The target is a PilT protein-like protein from Pseudomonadota, or possibly one domain of it: MIVLDTNLLLRYLLNDDVGQARRVARLLETSSQITVTPTIVLELVWVLECSDCSRAEIAVALRHVLGLPNMRLPNEAALYRAVQWFERGLDFADALHLGLSPATATLMSFDKDFASKAKRAEAFPMVALCPAR

The starting binder is a nanobody, numbered sequentially along its chain: QVQLQESGGGLVQPGGSLRLSCAASGSTVSDLISGWYRQDPGKGRELVALILIGGIALYAGSVKGRFTISRDNAKNTVYLEMSSLKPEDTAVYYCNAMRIGGDFSFRRFWGQGTQVTVSS

A model of the two together, with the target as the first chain:
């Protein structure tokens, strides 16, 4: 089993260095099992956002990567939920925090935008604002 | 400067098919991330499909299985094959291309759009 770092994923998706992109494509074809960590996925999204990729573009790219045939994801449900909530307007870091949180929990925050966006995205667990008292 | 010209839009019945073309000039389409967006009046543009530089095709969930994006490098043209068309596919369809800078910054280029109308 191999773990793909962010730079390999970028070369695979963007092919901005043809030599490296070919090496990654061959690695993917010859590896029996591949994976990515949630933090690698988070970093990938951050790089694509800094590159002015749209939310919709990032989401379809993520679904492609997570859906590679030999991809094995320990956090599969959490990652797909995070992508879904991201598609619905939640920042990806926030969506990932929720996706990795226990479904029975409440995520406490000071960020009103996070709570509002999470509610609109129908995300879980609930995001509640820290009480004034 | 990349310039994009869409064609192939028109009126079609539900269940019908259409092929959109996007002819590019000023750059080689094999060096670009290319795609199709669509827009209803009064709404923002919605991603339909992308084709990455390496040829990977990506689709919005609403069109997956019905639409196919492809690229012909010899003709410097990107295509969108649309089948099983529905009234909700009615929109202006825009070709988009993105050039990746050395700092991972994307430069975007847009066509003028072509109307697709799905109506009985």
């Amino acid at each position: 089993m191999i773990v793909l770092d962010t730079n390999l994923l970028l070369r695979y998706l963007l092919n901005d260095d043809v030599g490296q992109a070919r090496r990654v494509a061959r690695l993917l074809e010859t590896s029996s099992q591949i994976t990515v960590t949630p933090t690698i996925v988070l970093e990938l999204v951050w790089v694509l956002e800094c590159s002015d990729c749209s939310r919709a573009e990032i989401a379809v790219a993520l679904r492609h990567v997570l859906g590679l045939p030999n991809m094995r994801l320990p956090n599969e449900a959490a990652l797909y939920r995070a992508v879904q909530w991201f598609e619905r307007g939640l920042d990806f870091a926030d969506a990932l925090h929720l996706g990795l949180s226990p479904a029975t929990a409440t995520l406490m925050s000071f960020d009103k935008d996070f709570a509002s966006k999470a509610k609109r995205a129908e995300a879980f667990p609930m995001v509640a604002l820290c009480p004034a008292r | 400067q990349v310039q994009l010209q869409e064609s192939g839009g028109g009126l079609v019945q539900p269940g019908g098919s259409l092929r959109l073309s996007c002819a590019a000039s000023g750059s080689t389409v094999s060096d670009l991330i290319s795609g199709w967006y669509r827009q209803d009046p009064g709404k923002g543009r919605e991603l339909v499909a992308l084709i990455l530089i390496g040829g990977i095709a990506l689709y919005a969930g609403s069109v997956k299985g019905r639409f196919t994006i492809s690229r012909d490098n010899a003709k410097n043209t990107v295509y969108l094959e649309m089948s099983s068309l529905k009234p909700e596919d009615t929109a202006v369809y825009y070709c988009n291309a993105m050039r990746i800078g050395g700092d991972f910054s994307f430069r975007r280029f847009w066509g003028q759009g072509t109307q697709v109308t799905v109506s009985s």

All structures and effects described here come from computational prediction, and none is measured.

## Variant 1: I56F

Swap in I56F and the binder ends up much weaker in the prediction. In the starting design, I56 of the binder's CDR2 rests against target Y12 and H64. Phenylalanine is also hydrophobic, but its broad, rigid ring may not fit beside those two rings. The variant cannot be placed reliably on the target, so crowding is only an inference.

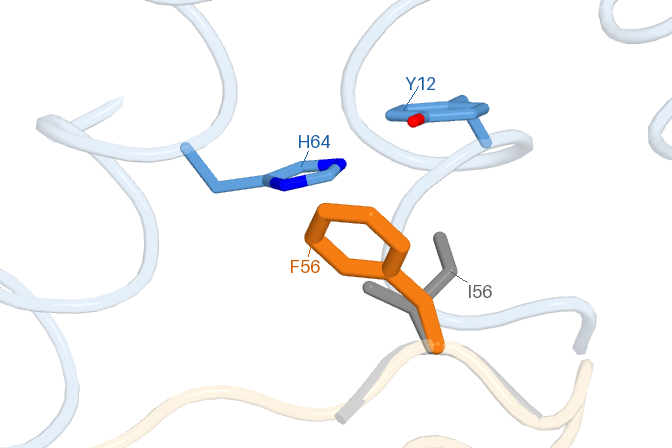
I56F is overlaid on the earlier design's pose near target Y12 and H64, with the old side chain gray, the new one orange and target residues blue. The close-ups each come from a single predicted structure, whose polar contacts are dashed; the text follows the consensus of the predictions, so the two can differ.

## Variant 2: L58V

Predicted affinity for the L58V variant goes down sharply. Binder L58, also in CDR2, lies against V60, A61 and H64 on a target helix. Valine is shorter and branches closer to the backbone, so it may fail to reach this largely nonpolar patch. No dependable binding arrangement emerges, and the starting design remains the running best.

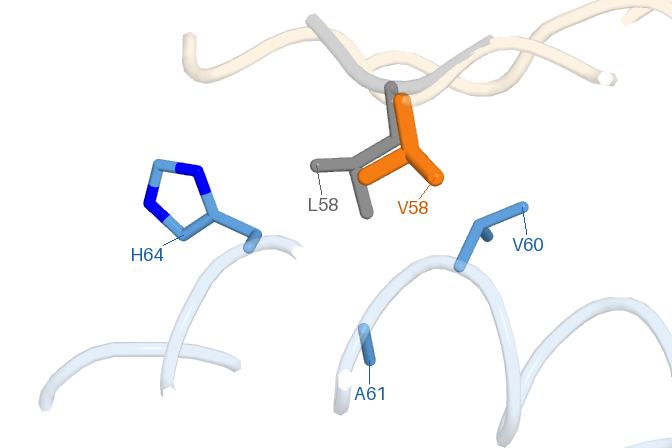
L58V is superimposed on the earlier design's pose, with target V60, A61 and H64.

## Variant 3: I100F

With the running best as the baseline, I100F greatly lowers predicted affinity for the target. I100 in the binder's CDR3 meets target L14, a pairing of two aliphatic side chains. An aromatic ring may be too bulky here, especially as binder F104 leans on the same leucine. The modelled complex is too uncertain to confirm this.

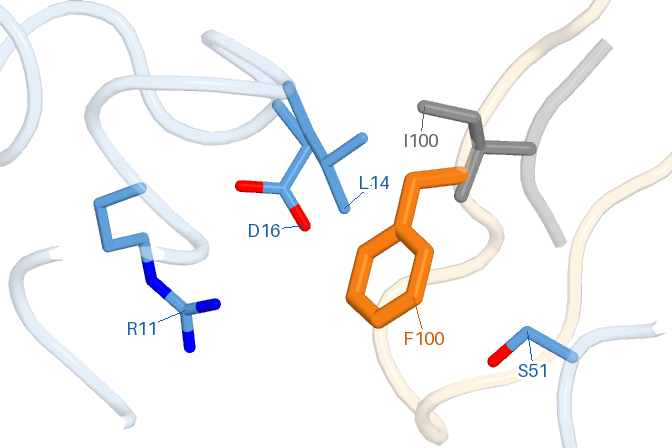
I100F is shown with target R11, L14, D16 and S51.

## Variant 4: I56V

Judged against the running best, I56V confers diminished predicted binding to the target. Valine keeps isoleucine's branched shape but is one carbon shorter. It still reaches target H64 and no longer meets Y12. The smaller nonpolar surface may account for the decline, which is milder than with phenylalanine.

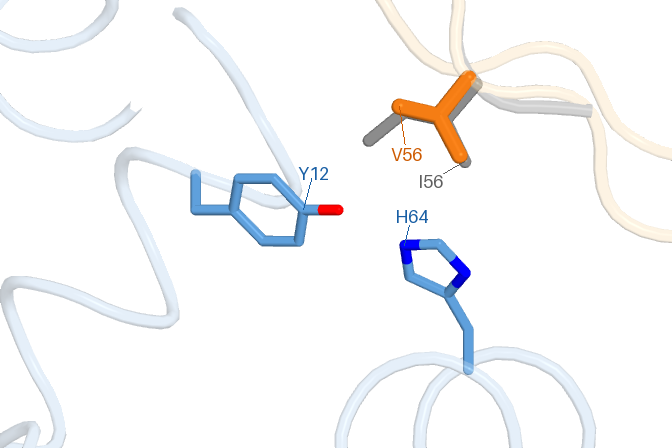
I56V is shown beside target Y12 and H64.

## Variant 5: L58F

In the presence of L58F, modelled binding to the target appears greatly diminished. Leucine's fit against target V60, A61 and H64 gives way to a complex with no well-defined arrangement. Since both a smaller and a larger hydrophobic residue fare badly, this position seems to depend on shape as well as on nonpolar character.

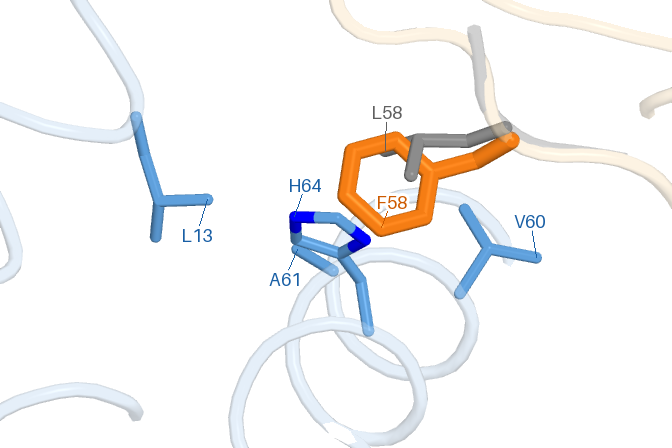
L58F is laid over the earlier design's pose, with target L13, V60, A61 and H64.

## Variant 6: I56R

I56R, applied to this binder, is predicted to yield a far looser binder of the target. Arginine can stack on aromatic rings such as those of target Y12 and H64, but here the variant finds no convincing placement. A long, charged side chain probably suits this spot poorly compared with compact isoleucine.

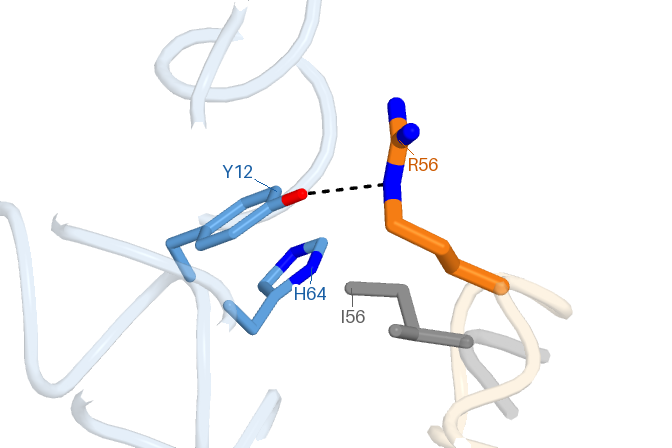
I56R is shown with target Y12 and H64.

## Variant 7: G101R

Swap in G101R and the binder is predicted to end up stronger. Neither glycine nor arginine at this CDR3 position makes lasting contact with the target, although neighboring binder I100 now reaches target D16. Replacing a flexible glycine may steady the loop, but the contacts do not establish the cause. G101R is carried forward into the running best.

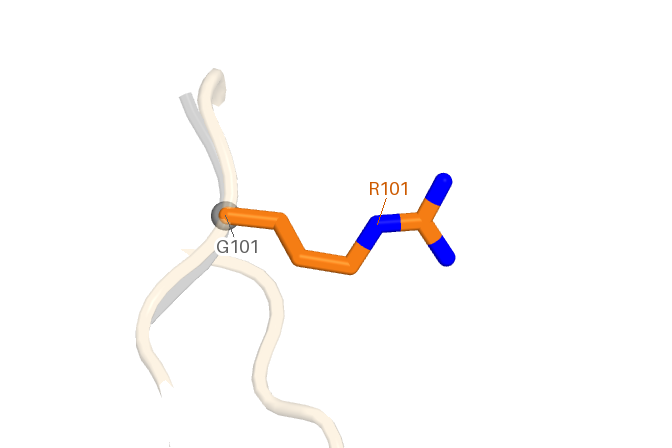
G101R is shown alone, with no target residue close enough to be drawn.

## Variant 8: G54I

Predicted affinity for the G54I variant goes up. Binder G54 in CDR2 only grazes target N15, whereas isoleucine settles against both N15 and Y12. Elsewhere, I33 in the binder's CDR1 gains contact with target L14, and binder F106 loses contact with target S51. The likely benefit is that a nonpolar side chain covers part of the tyrosine that glycine leaves bare. G54I joins G101R in the running best.

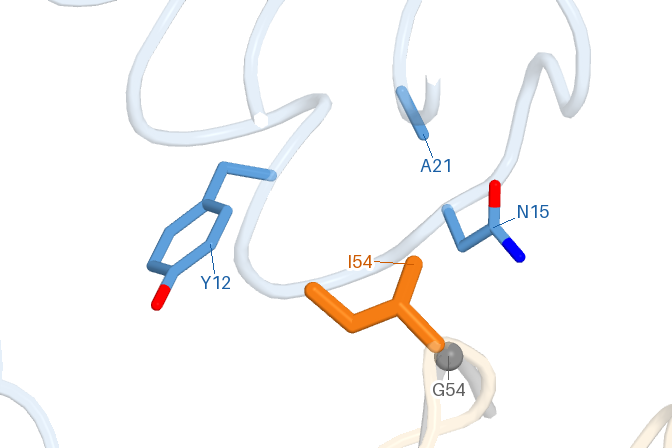
G54I is shown with target Y12, N15 and A21.

## Variant 9: I54E

With the running best as the baseline, I54E lowers predicted affinity for the target by a wide margin. Glutamate stays against target N15 but gives up Y12. Glycine also lacks the tyrosine contact, so the size of the fall suggests a further cost, perhaps that of partly burying a carboxylate with no salt bridge to compensate. The binder keeps I54.

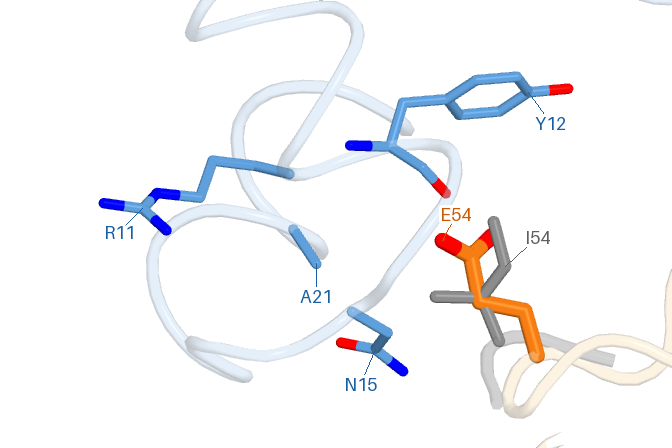
I54E is shown among target R11, Y12, N15 and A21.

## Variant 10: I53T

Judged against the running best, I53T confers essentially no change in predicted binding. Binder I53 in CDR2 lies against target N15, which the smaller threonine only brushes. Next door, binder I54 trades its contact with N15 for one with target A21. Close hydrophobic contact with this polar asparagine seems to contribute little. The substitution is not retained.

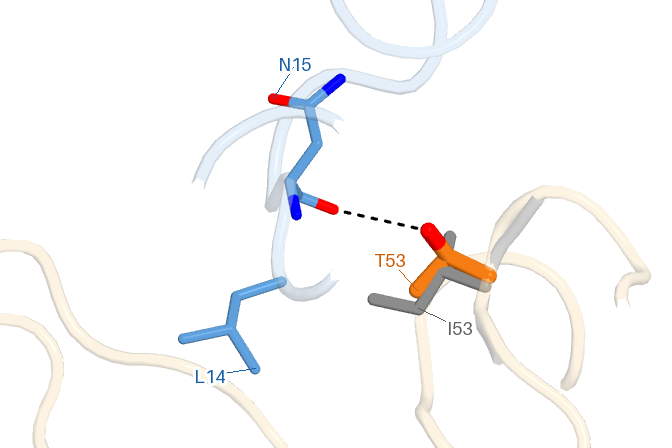
I53T is shown near target L14 and N15.

## Variant 11: I56T

In the presence of I56T, predicted binding to the target appears diminished. In the current running best, binder I56 sits against target H64, while threonine only skims H64 and Y12. Binder F106 regains contact with target S51, without making up the difference. Threonine is branched like isoleucine but smaller and more polar, which probably weakens its fit against the histidine ring.

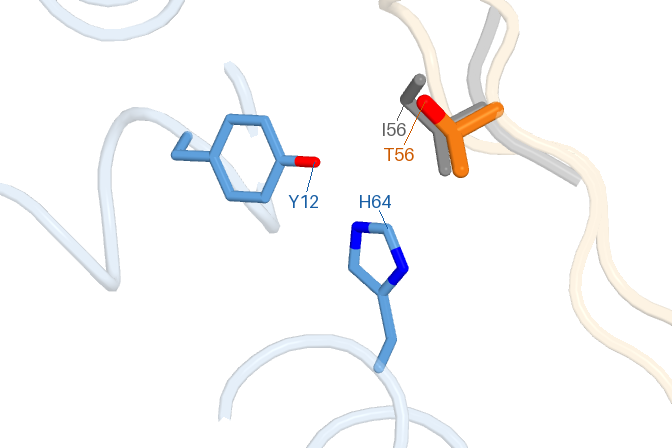
I56T is shown beside target Y12 and H64.

## Variant 12: L58Y

L58Y, applied to this binder, yields a much looser modelled binder of the target. Binder L58 here contacts target V60 and H64, and with tyrosine in its place the position of the nanobody becomes uncertain. The result echoes L58F: a ring seems ill suited to this helix surface, and adding a hydroxyl offers no rescue.

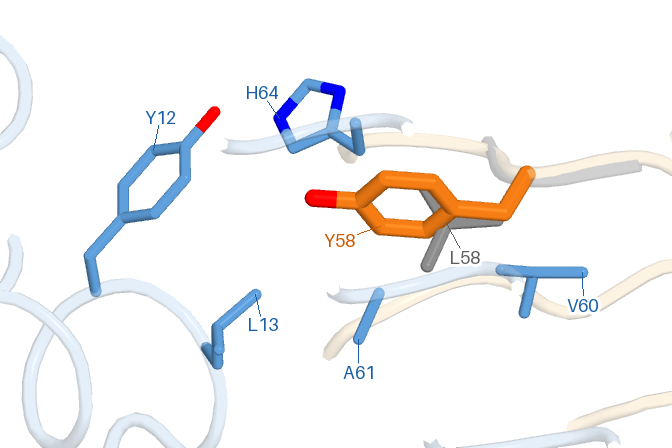
L58Y is overlaid on the earlier design's pose, with target Y12, L13, V60, A61 and H64.

## Variant 13: F106I

Swap in F106I and the binder ends up with stronger predicted binding. F106 in the binder's CDR3 lies against target L14 and C53, whereas isoleucine rests on target S51. Binder F104 also gains contact with target D16. The smaller side chain may let the loop and its remaining phenylalanine seat more comfortably. F106I is carried forward with G54I and G101R.

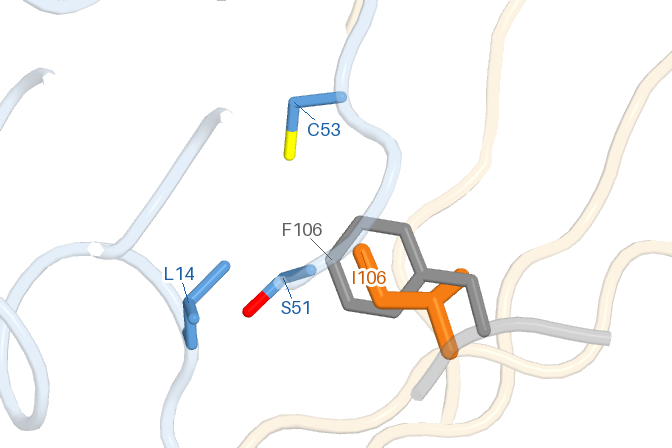
F106I is shown with target L14, S51 and C53.

## Variant 14: I100V

Predicted affinity for the I100V variant stays about the same. Binder I100 touches target L14 and D16, and valine keeps only L14. Together with the large loss for phenylalanine, this suggests that a compact aliphatic group against the leucine is what matters, while the aspartate contact is dispensable. The running best keeps I100.

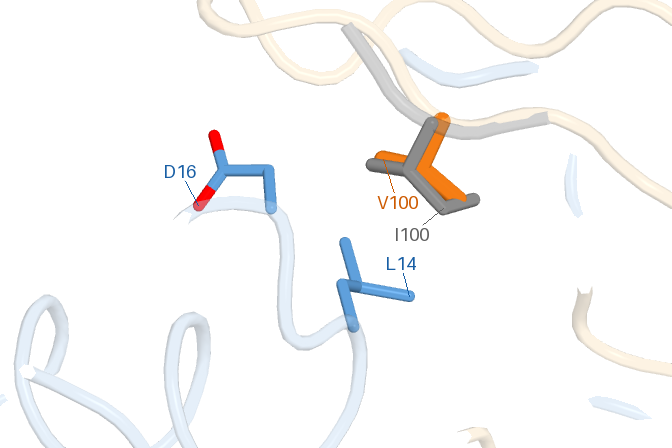
I100V is shown next to target L14 and D16.

## Variant 15: I56V

With the running best as the baseline, I56V now keeps predicted affinity roughly level. As before, valine holds on to target H64 and loses Y12, yet in the starting design this substitution is harmful. Binder I54 now also covers Y12 and may make the loss easier to bear, though the two backgrounds differ at positions 101 and 106 as well. I56 stays.

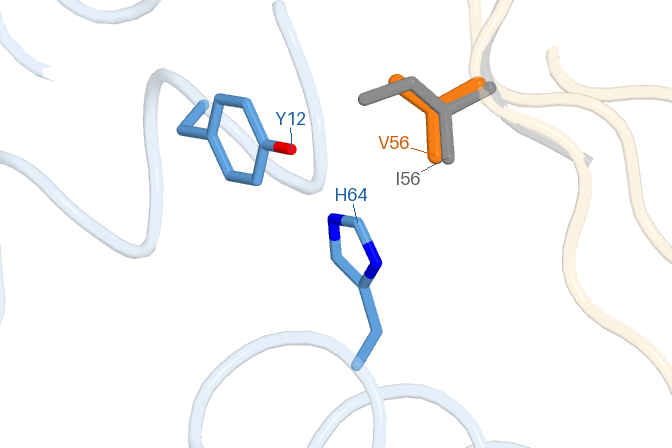
I56V is shown in the later design with target Y12 and H64.

## Variant 16: I53T

Judged against the running best, which now includes F106I, I53T confers no appreciable change in predicted binding. This time threonine forms a hydrogen bond to target N15 in place of isoleucine's nonpolar contact. Meanwhile binder I54 parts from N15, and binder F104 from target D16. The new bond may merely offset these losses, or replace one that water would supply. I53 is retained.

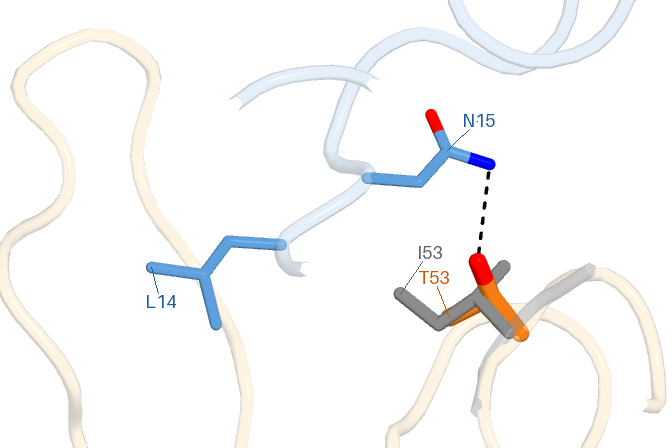
I53T is shown in the later design with target L14 and N15.

## The final design and the target's preferences

The best design overall is variant 13, G54I/G101R/F106I, which is predicted to bind far better than the starting nanobody and has a confidently modelled interface: QVQLQESGGGLVQPGGSLRLSCAASGSTVSDLISGWYRQDPGKGRELVALILIIGIALYAGSVKGRFTISRDNAKNTVYLEMSSLKPEDTAVYYCNAMRIRGDFSIRRFWGQGTQVTVSS

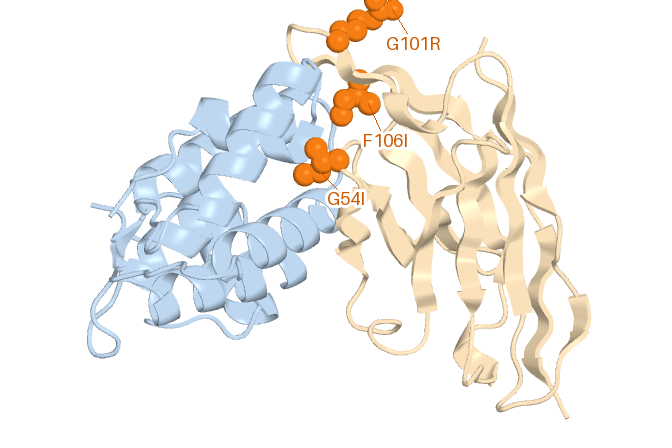
The whole final complex is shown with the target pale blue, the binder pale orange and the side chains that differ from the start as orange spheres.

The predictions favor well-fitted aliphatic side chains in CDR2. Binder position 58 prefers leucine against target V60 and H64. Position 56 does best with isoleucine against target Y12 and H64, with valine tolerated only in the improved design. Position 54 benefits from isoleucine against target Y12 and N15, while position 53 accepts either isoleucine or threonine beside N15.

In CDR3, the predictions favor isoleucine or valine at binder position 100 against target L14, and isoleucine over phenylalanine at 106, next to target S51. Arginine is preferred to glycine at 101, apparently through an indirect effect.

Other parts of the modelled interface are never varied, so their importance is untested. Target E57 takes a hydrogen bond from binder Y37 and a salt bridge from binder R108, and is flanked by the binder's L47 and L50. R108 also hydrogen-bonds to the backbone of target D52. Binder F104 lies against target L10, R11, L14 and D16 and makes a backbone hydrogen bond with target S51, while binder I33 and L52 meet target L14 and L13, respectively.

The predictions argue against aromatic rings at binder positions 56, 58 and 100, shortening L58 to valine, arginine or threonine at 56, and glutamate at 54. They favor covering this target's nonpolar patches with compact, branched side chains of the size each patch can hold.